# Changing a nanobody against a Campylobacter monooxygenase

The surface covered by the nanobody in this study belongs to the antibiotic biosynthesis monooxygenase of Campylobacter. It consists of β-strands, helices and their connecting loops, with a mixture of aromatic, aliphatic and polar side chains.

Target sequence: MIVVMNKFNIKNEFVDEFIERWKNRNSYLSSVDGFVEFHLLKASPETNYCVVSSFVKWQNFKSFENWTKSNEFKKAHANAGETAHMHFKNANLEIYEVVI

Starting nanobody: QVQLVESGGGLVQAGGSLRLSCAASGFLLGAVARAWYRQAPGKEREWVAAINLLDGSIRYADSVKGRFTISRDNAKNTVYLQMNSLKPEDTAVYYCNVVIGLFPGFTSNYWGQGTQVTVSA

Co-folded model of the target and the binder:
């Protein structure tokens, strides 16, 4: 099992709006082979930004890779909104193996 | 981690040419676009050119169309910006960008540190 975290650095004034965009989305992930679970995580805010991170568990790296190449992935990005103005700085992408 | 390194900037006379490079490294799965932006002093960052990685289409800002060419080398994870017929108005810091969409309907923009292009009259 693996966990993929995409840690967004969101300007403090946009944190609530950014989270609401996630809540109002229909996800194609529940039908994707090897998808296990999703959470959206919020850290305590820093001075100028707050970390908001996706947390997605996959059965293995191959299942995650297959999703990035799938029609479901393409459908999920067909209506992607512009949120670049909400970000304070580059996101941090991390991948973990679940060992326990 | 996604890392972007721009190179190829410099000082050039008007009418000259430069070729910018942007090498991407780290985790690039879920990348949906590669682009060039620029920021002149006291101005907002503006889009210049892009390659859509999902369908291969290429687009240019009107101000650079016919003078600039974006291209890619997938084996090196590198995009290029060939800039011809340069004008003083092209003076800016040029940033490369990768757009990654790992979660449905949300994209992350990753930026390099930029490379300075200065076009003298």
């Amino acid at each position: 099992m693996i966990v993929v975290m995409n840690k967004f650095n969101i300007k403090n004034e946009f944190v609530d709006e950014f989270i609401e965009r996630w809540k109002n989305r229909n996800s194609y992930l529940s039908s994707v082979d090897g998808f296990v679970e999703f959470h959206l995580l919020k850290a305590s805010p820093e001075t100028n930004y707050c970390v908001v991170s996706s947390f997605v568990k996959w059965q293995n790296f191959k299942s995650f890779e297959n999703w990035t190449k799938s029609n479901e992935f393409k459908k999920a990005h067909a209506n992607a909104g512009e949120t670049a103005h909400m970000h304070f700085k580059n996101a941090n992408l991390e991948i973990y193996e679940v060992v326990i | 981690q996604v890392q972007l390194v721009e190179s190829g900037g410099g000082l050039v006379q008007a009418g000259g040419s430069l070729r910018l490079s942007c090498a991407a490294s780290g985790f690039l799965l879920g990348a949906v676009a590669r682009a060039w932006y620029r920021q002149a002093p006291g101005k907002e960052r503006e889009w210049v050119a892009a390659i859509n990685l999902l369908d291969g289409s290429i687009r240019y800002a009107d101000s650079v169309k016919g003078r600039f060419t974006i291209s890619r080398d997938n084996a090196k994870n590198t995009v290029y910006l060939q800039m011809n017929s340069l004008k003083p108005e092209d003076t800016a810091v040029y940033y490369c960008n990768v757009v990654i969409g790992l979660f449905p309907g949300f994209t992350s923009n990753y930026w390099g540190q930029g490379t300075q292009v200065t076009v003298s009259a």

All structures and gains or losses in binding described here were computed, and none was measured. Each mutant was made from the running best and compared with it. Numbering is sequential along each chain, rather than by an antibody scheme.

## S108D

The binder's S108, in CDR3, had no assignable contacts because the starting design lacked a reliable pose. Aspartate there was predicted to be deleterious. The mutant's placement was equally uncertain, so contacts could not explain the result.

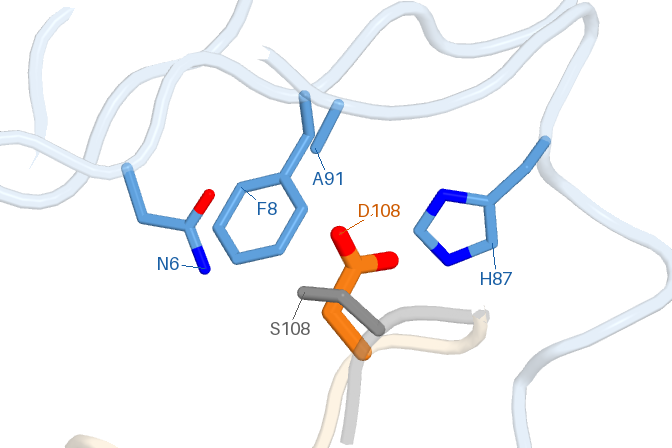
S108D near target N6, F8, H87 and A91, with the old side chain gray, the new one orange and target residues blue. Dashes in these pictures mark polar contacts in a single prediction; only those that persist from model to model count as bonds in the text.

## P104G + T107S + N109H

These three CDR3 residues likewise had no known partners. The mutant came out ahead in the prediction and became the running best. G104 brushed target W22, R25 and L29, S107 lay lightly against a patch including target F8, H77 and H87, and H109 packed against target G81 and A84. A more flexible loop and a new ring may both have helped.

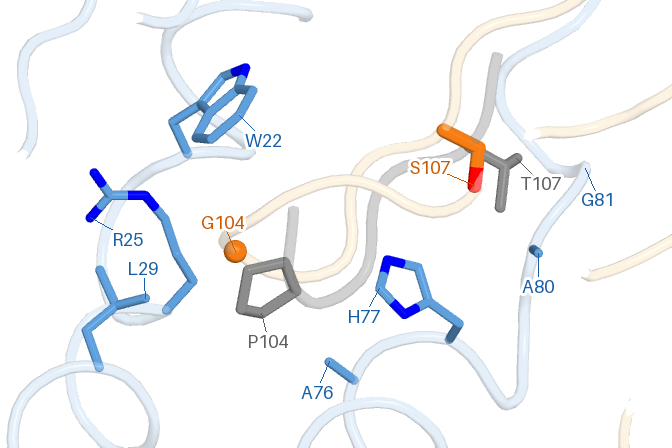
P104G and T107S with target W22, R25, L29, H77 and A80.

## L102G + F103P

In CDR3, L102 lay against target N6 and F8 and hydrogen-bonded through its backbone to target H77. F103 contacted target L29, F35, V56, W58 and W67. The pair was predicted to be beneficial and was carried forward. G102 kept the backbone bond, while P103 nestled among target W22, L29, F38, S54, V56 and W67. Although binder L54 and F106 lost contacts with H77, the slimmer loop perhaps fitted this largely hydrophobic pocket better.

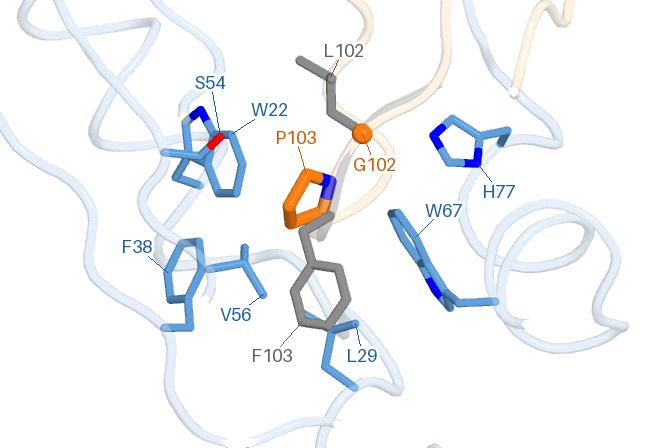
L102G and F103P with target W22, L29, F38, S54, V56, W67 and H77.

## S108G

In the running best, binder S108 formed a hydrogen bond to target N6. Glycine came out ahead in the prediction and was kept. G108 only grazed target F8 and A91. Since aspartate had fared poorly in the starting design, room or backbone freedom may have mattered more here than a polar group.

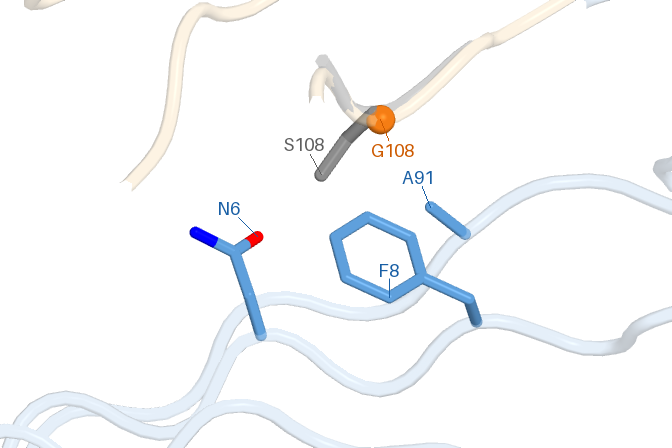
S108G with target N6, F8 and A91.

## Y110R

Y110, at the end of CDR3, rested on target N90 and A91 and hydrogen-bonded to the backbone of target L93. The prediction put arginine behind, and it was discarded. R110 still touched N90 and bonded to target N92 and the A91 backbone, while binder Q1 gained contacts with N92 and L93. These apparently did not replace a flat ring holding its hydroxyl against the strand.

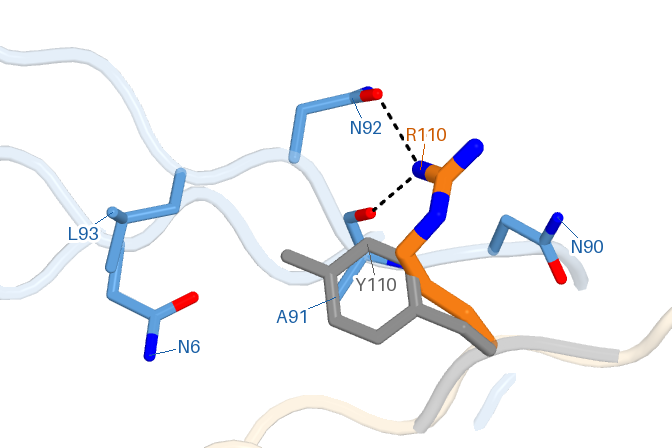
Y110R with target N90, A91, N92 and L93.

## G101P + P103I

In CDR3, G101 skimmed target N6, F73 and H77, and P103 occupied the hydrophobic pocket. This combination was predicted to be strongly deleterious, and no dependable pose remained. Adding one proline and removing another probably reshaped the loop, though either change could have been responsible.

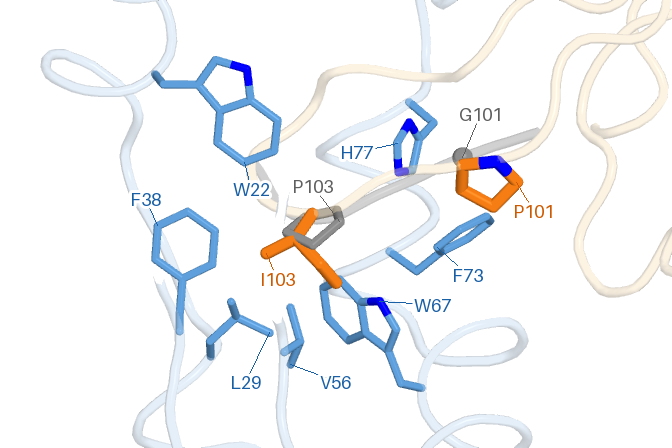
G101P and P103I with target W22, L29, F38, V56, W67, F73 and H77.

## L29I

The binder's own L29, in CDR1, leaned on target F64, E65 and T68. Isoleucine was predicted to be neutral, so leucine stayed. I29 packed against target F61 and T68, suggesting that this helical surface accepted either aliphatic shape.

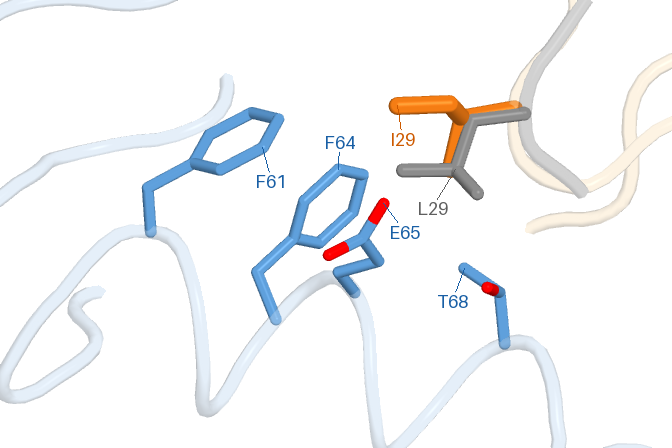
Binder L29I with target F61, F64, E65 and T68.

## Y110Q

Glutamine replaced the binder tyrosine that covered target N90 and A91 and bonded to L93. It came out behind in the prediction. Q110 touched N90 and hydrogen-bonded to it and to the A91 backbone. Like arginine, it lost the A91 packing and the L93 bond, which may explain both results.

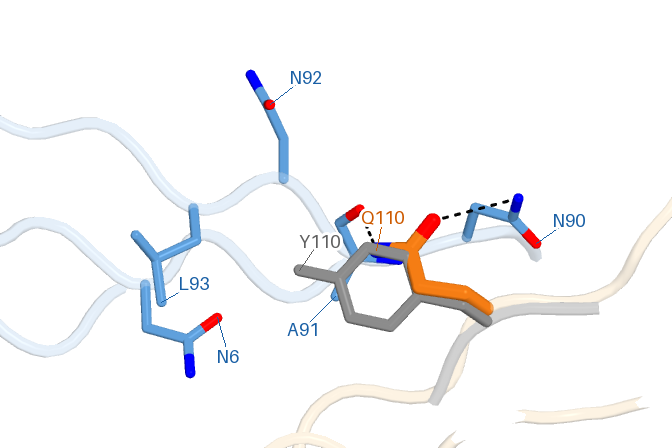
Y110Q with target N90, A91, N92 and L93.

## I100V + P103S + Y110A

Within CDR3, I100 just reached target L93, P103 sat in the pocket, and Y110 lay on target N90 and A91. The mutant fell far behind in the prediction and could not be placed reliably. Putting a polar group in the pocket while removing the tyrosine ring plausibly weakened separate anchors, but the effects could not be disentangled.

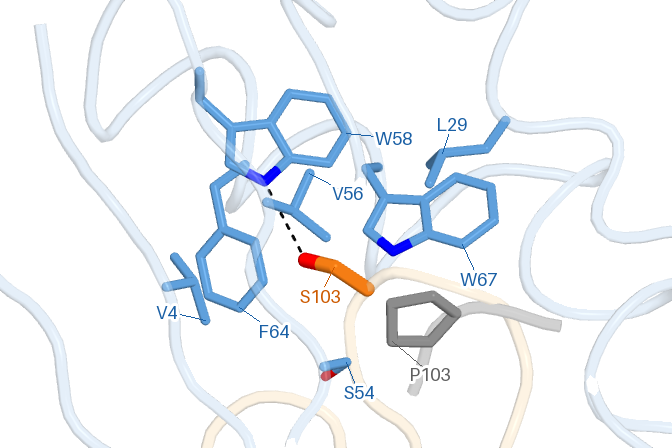
P103S with target V4, L29, S54, V56, W58, F64 and W67.

## V99A

V99, near the base of CDR3, had no persistent contact with the target. Alanine was predicted to be beneficial and entered the running best. A99 made no lasting contact either, but binder F106 now packed against target T83. The effect was presumably indirect, through the way the loop settled.

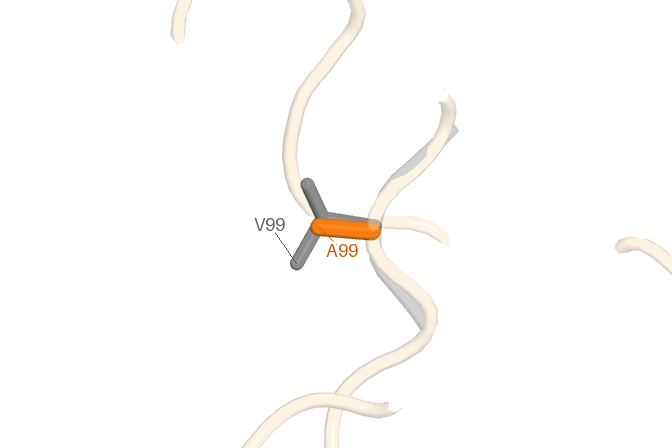
V99A, with no target residue close enough to be drawn.

## S107I

Binder S107 made glancing contact with target F8, H77, T83 and H87. Isoleucine was predicted to be deleterious. I107 made only light contacts itself, while binder L54, P103 and F106 lost their packing on target H77, L29 and T83, respectively. The branched side chain may have nudged the loop out of place.

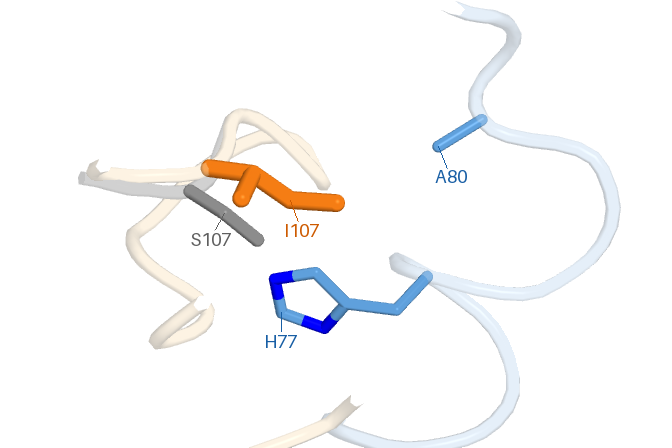
S107I with target H77 and A80.

## L54Q

In CDR2, binder L54 lay across target K74 and H77. With glutamine, the design came out behind in the prediction. Q54 retained only the K74 contact, probably because a polar amide covered the histidine ring less well than leucine did.

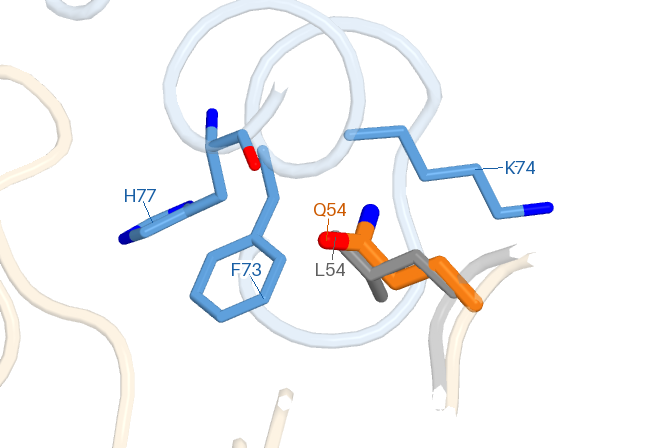
L54Q with target F73, K74 and H77.

## F27Y + G102D + G105D

F27, in CDR1, packed against target F64, L93 and I95. In CDR3, G102 bonded to target H77, and G105 grazed target A76, H77 and A80. Together the changes were predicted to be strongly deleterious. D102 gained hydrogen bonds to target N6 and S54, and D105 formed a salt bridge with target R25. However, Y27 lost F64, and P103 lost target W22, F38 and S54. The cost of burying a charge and disturbing the pocket may have outweighed the new bonds.

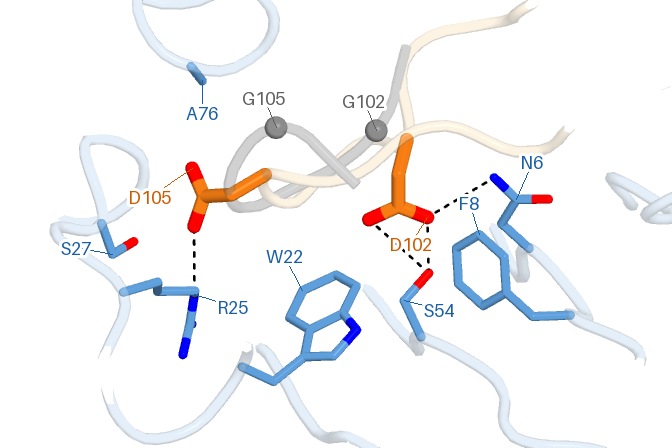
G102D and G105D with target N6, F8, W22, R25, S54 and A76.

## L29K + H109F

Binder L29 now contacted target F61, F64, E65 and T68. Binder H109 packed against target A84 and H87, and its backbone bonded to that of target A91. The prediction placed the mutant far behind, with no trustworthy pose. Lysine may have suited the aromatic patch poorly, or phenylalanine may have been an imperfect stand-in for the smaller, polar histidine.

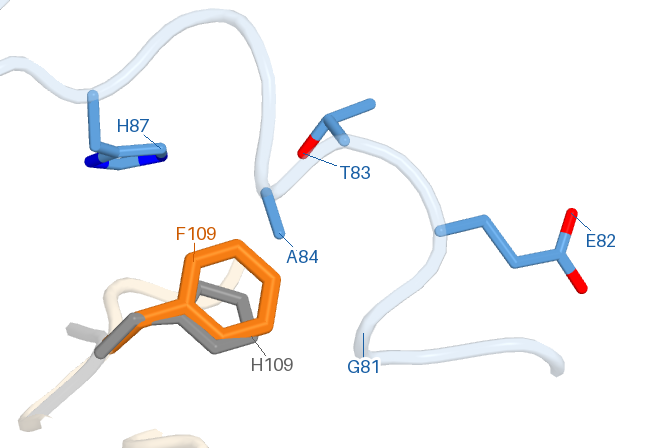
H109F with target G81, E82, T83, A84 and H87.

## F27M + G102L

Binder F27 rested on target F64, L93 and I95, while G102 offered its backbone bond to target H77. This pair came out far behind in the prediction. M27 exchanged F64 for target F61. The restored L102 kept the bond and packed against target N6, F8 and W22. Despite some gains elsewhere, binder P103 lost target S54, Y110 lost its packing on target N90, and G104 lost a backbone bond to target R25. Like aspartate, leucine at 102 may have crowded the loop, although neither was tested alone.

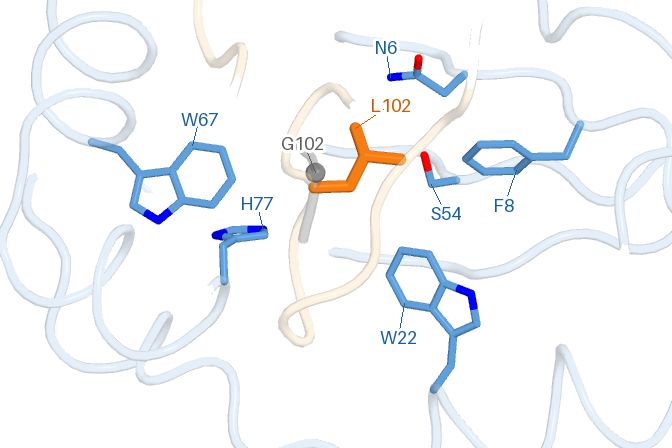
G102L with target N6, F8, W22, S54, W67 and H77.

## H109N

This change returned binder H109, whose ring lay on target A84 and H87, to the original asparagine. It was predicted to be strongly deleterious. The backbone bond to target A91 survived, but both position 109 and framework residue W111 lost A84 and H87, and binder L54 lost target H77. Histidine thus seemed to support its neighbours' packing as well as its own.

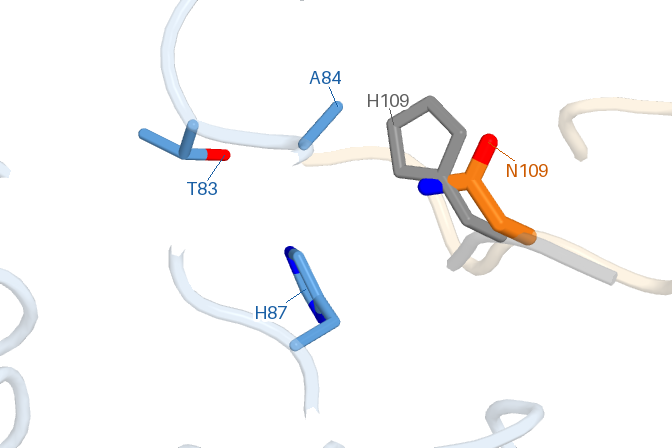
H109N with target T83, A84 and H87.

## F27I

Here binder F27 was changed alone, at its site against target F64, L93 and I95. Isoleucine came out behind in the prediction. I27 barely reached L93 and was probably too short to span the patch. Tyrosine and methionine had also lost the F64 contact.

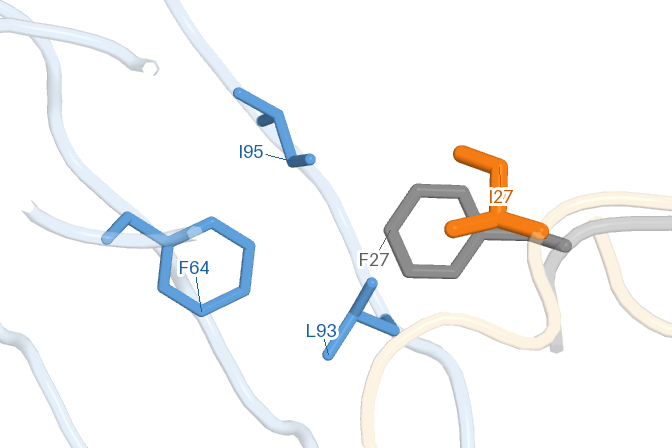
F27I with target F64, L93 and I95.

## The final design and what the target favored

The best design was the V99A mutant, which also carried L102G + F103P + P104G + T107S + S108G + N109H. It came out far ahead of the start in the prediction, with a confidently modelled interface.

Final nanobody: QVQLVESGGGLVQAGGSLRLSCAASGFLLGAVARAWYRQAPGKEREWVAAINLLDGSIRYADSVKGRFTISRDNAKNTVYLQMNSLKPEDTAVYYCNVAIGGPGGFSGHYWGQGTQVTVSA

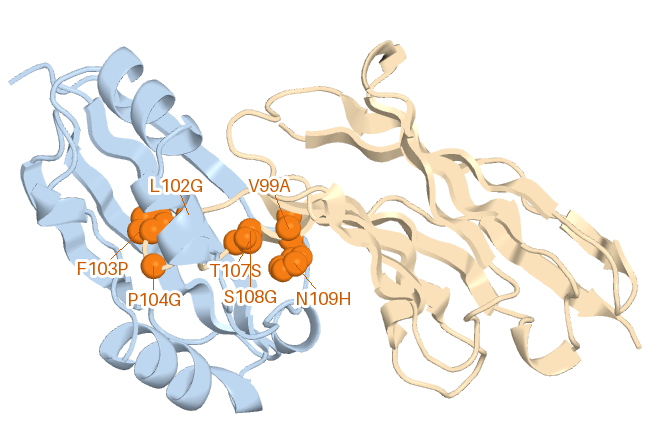
The final complex, with the target pale blue, the binder pale orange and side chains that differ from the start as orange spheres.

The predictions favored a slim CDR3 bearing a few well-placed rings. P103 filled the pocket around target W22, F38, V56 and W67, and F106 lay against target F18, R21, W22, R25 and T83. H109 and W111 covered target A84 and H87, while Y110 combined packing with a bond to the target L93 backbone. Between these anchors, small residues were preferred: alanine at 99, serine at 107, and glycine at 102, 104 and 108, although 102 and 104 were only changed alongside other positions.

Outside CDR3, the predictions favored hydrophobic side chains: phenylalanine at 27 for target F64, L93 and I95, leucine or isoleucine at 29 for the helix bearing target F61 and T68, and leucine at 54 for target K74 and H77. They argued against added bulk at 102 or 107, against flexible polar replacements for L54, H109 or Y110, and against trading close packing for extra hydrogen bonds or a salt bridge.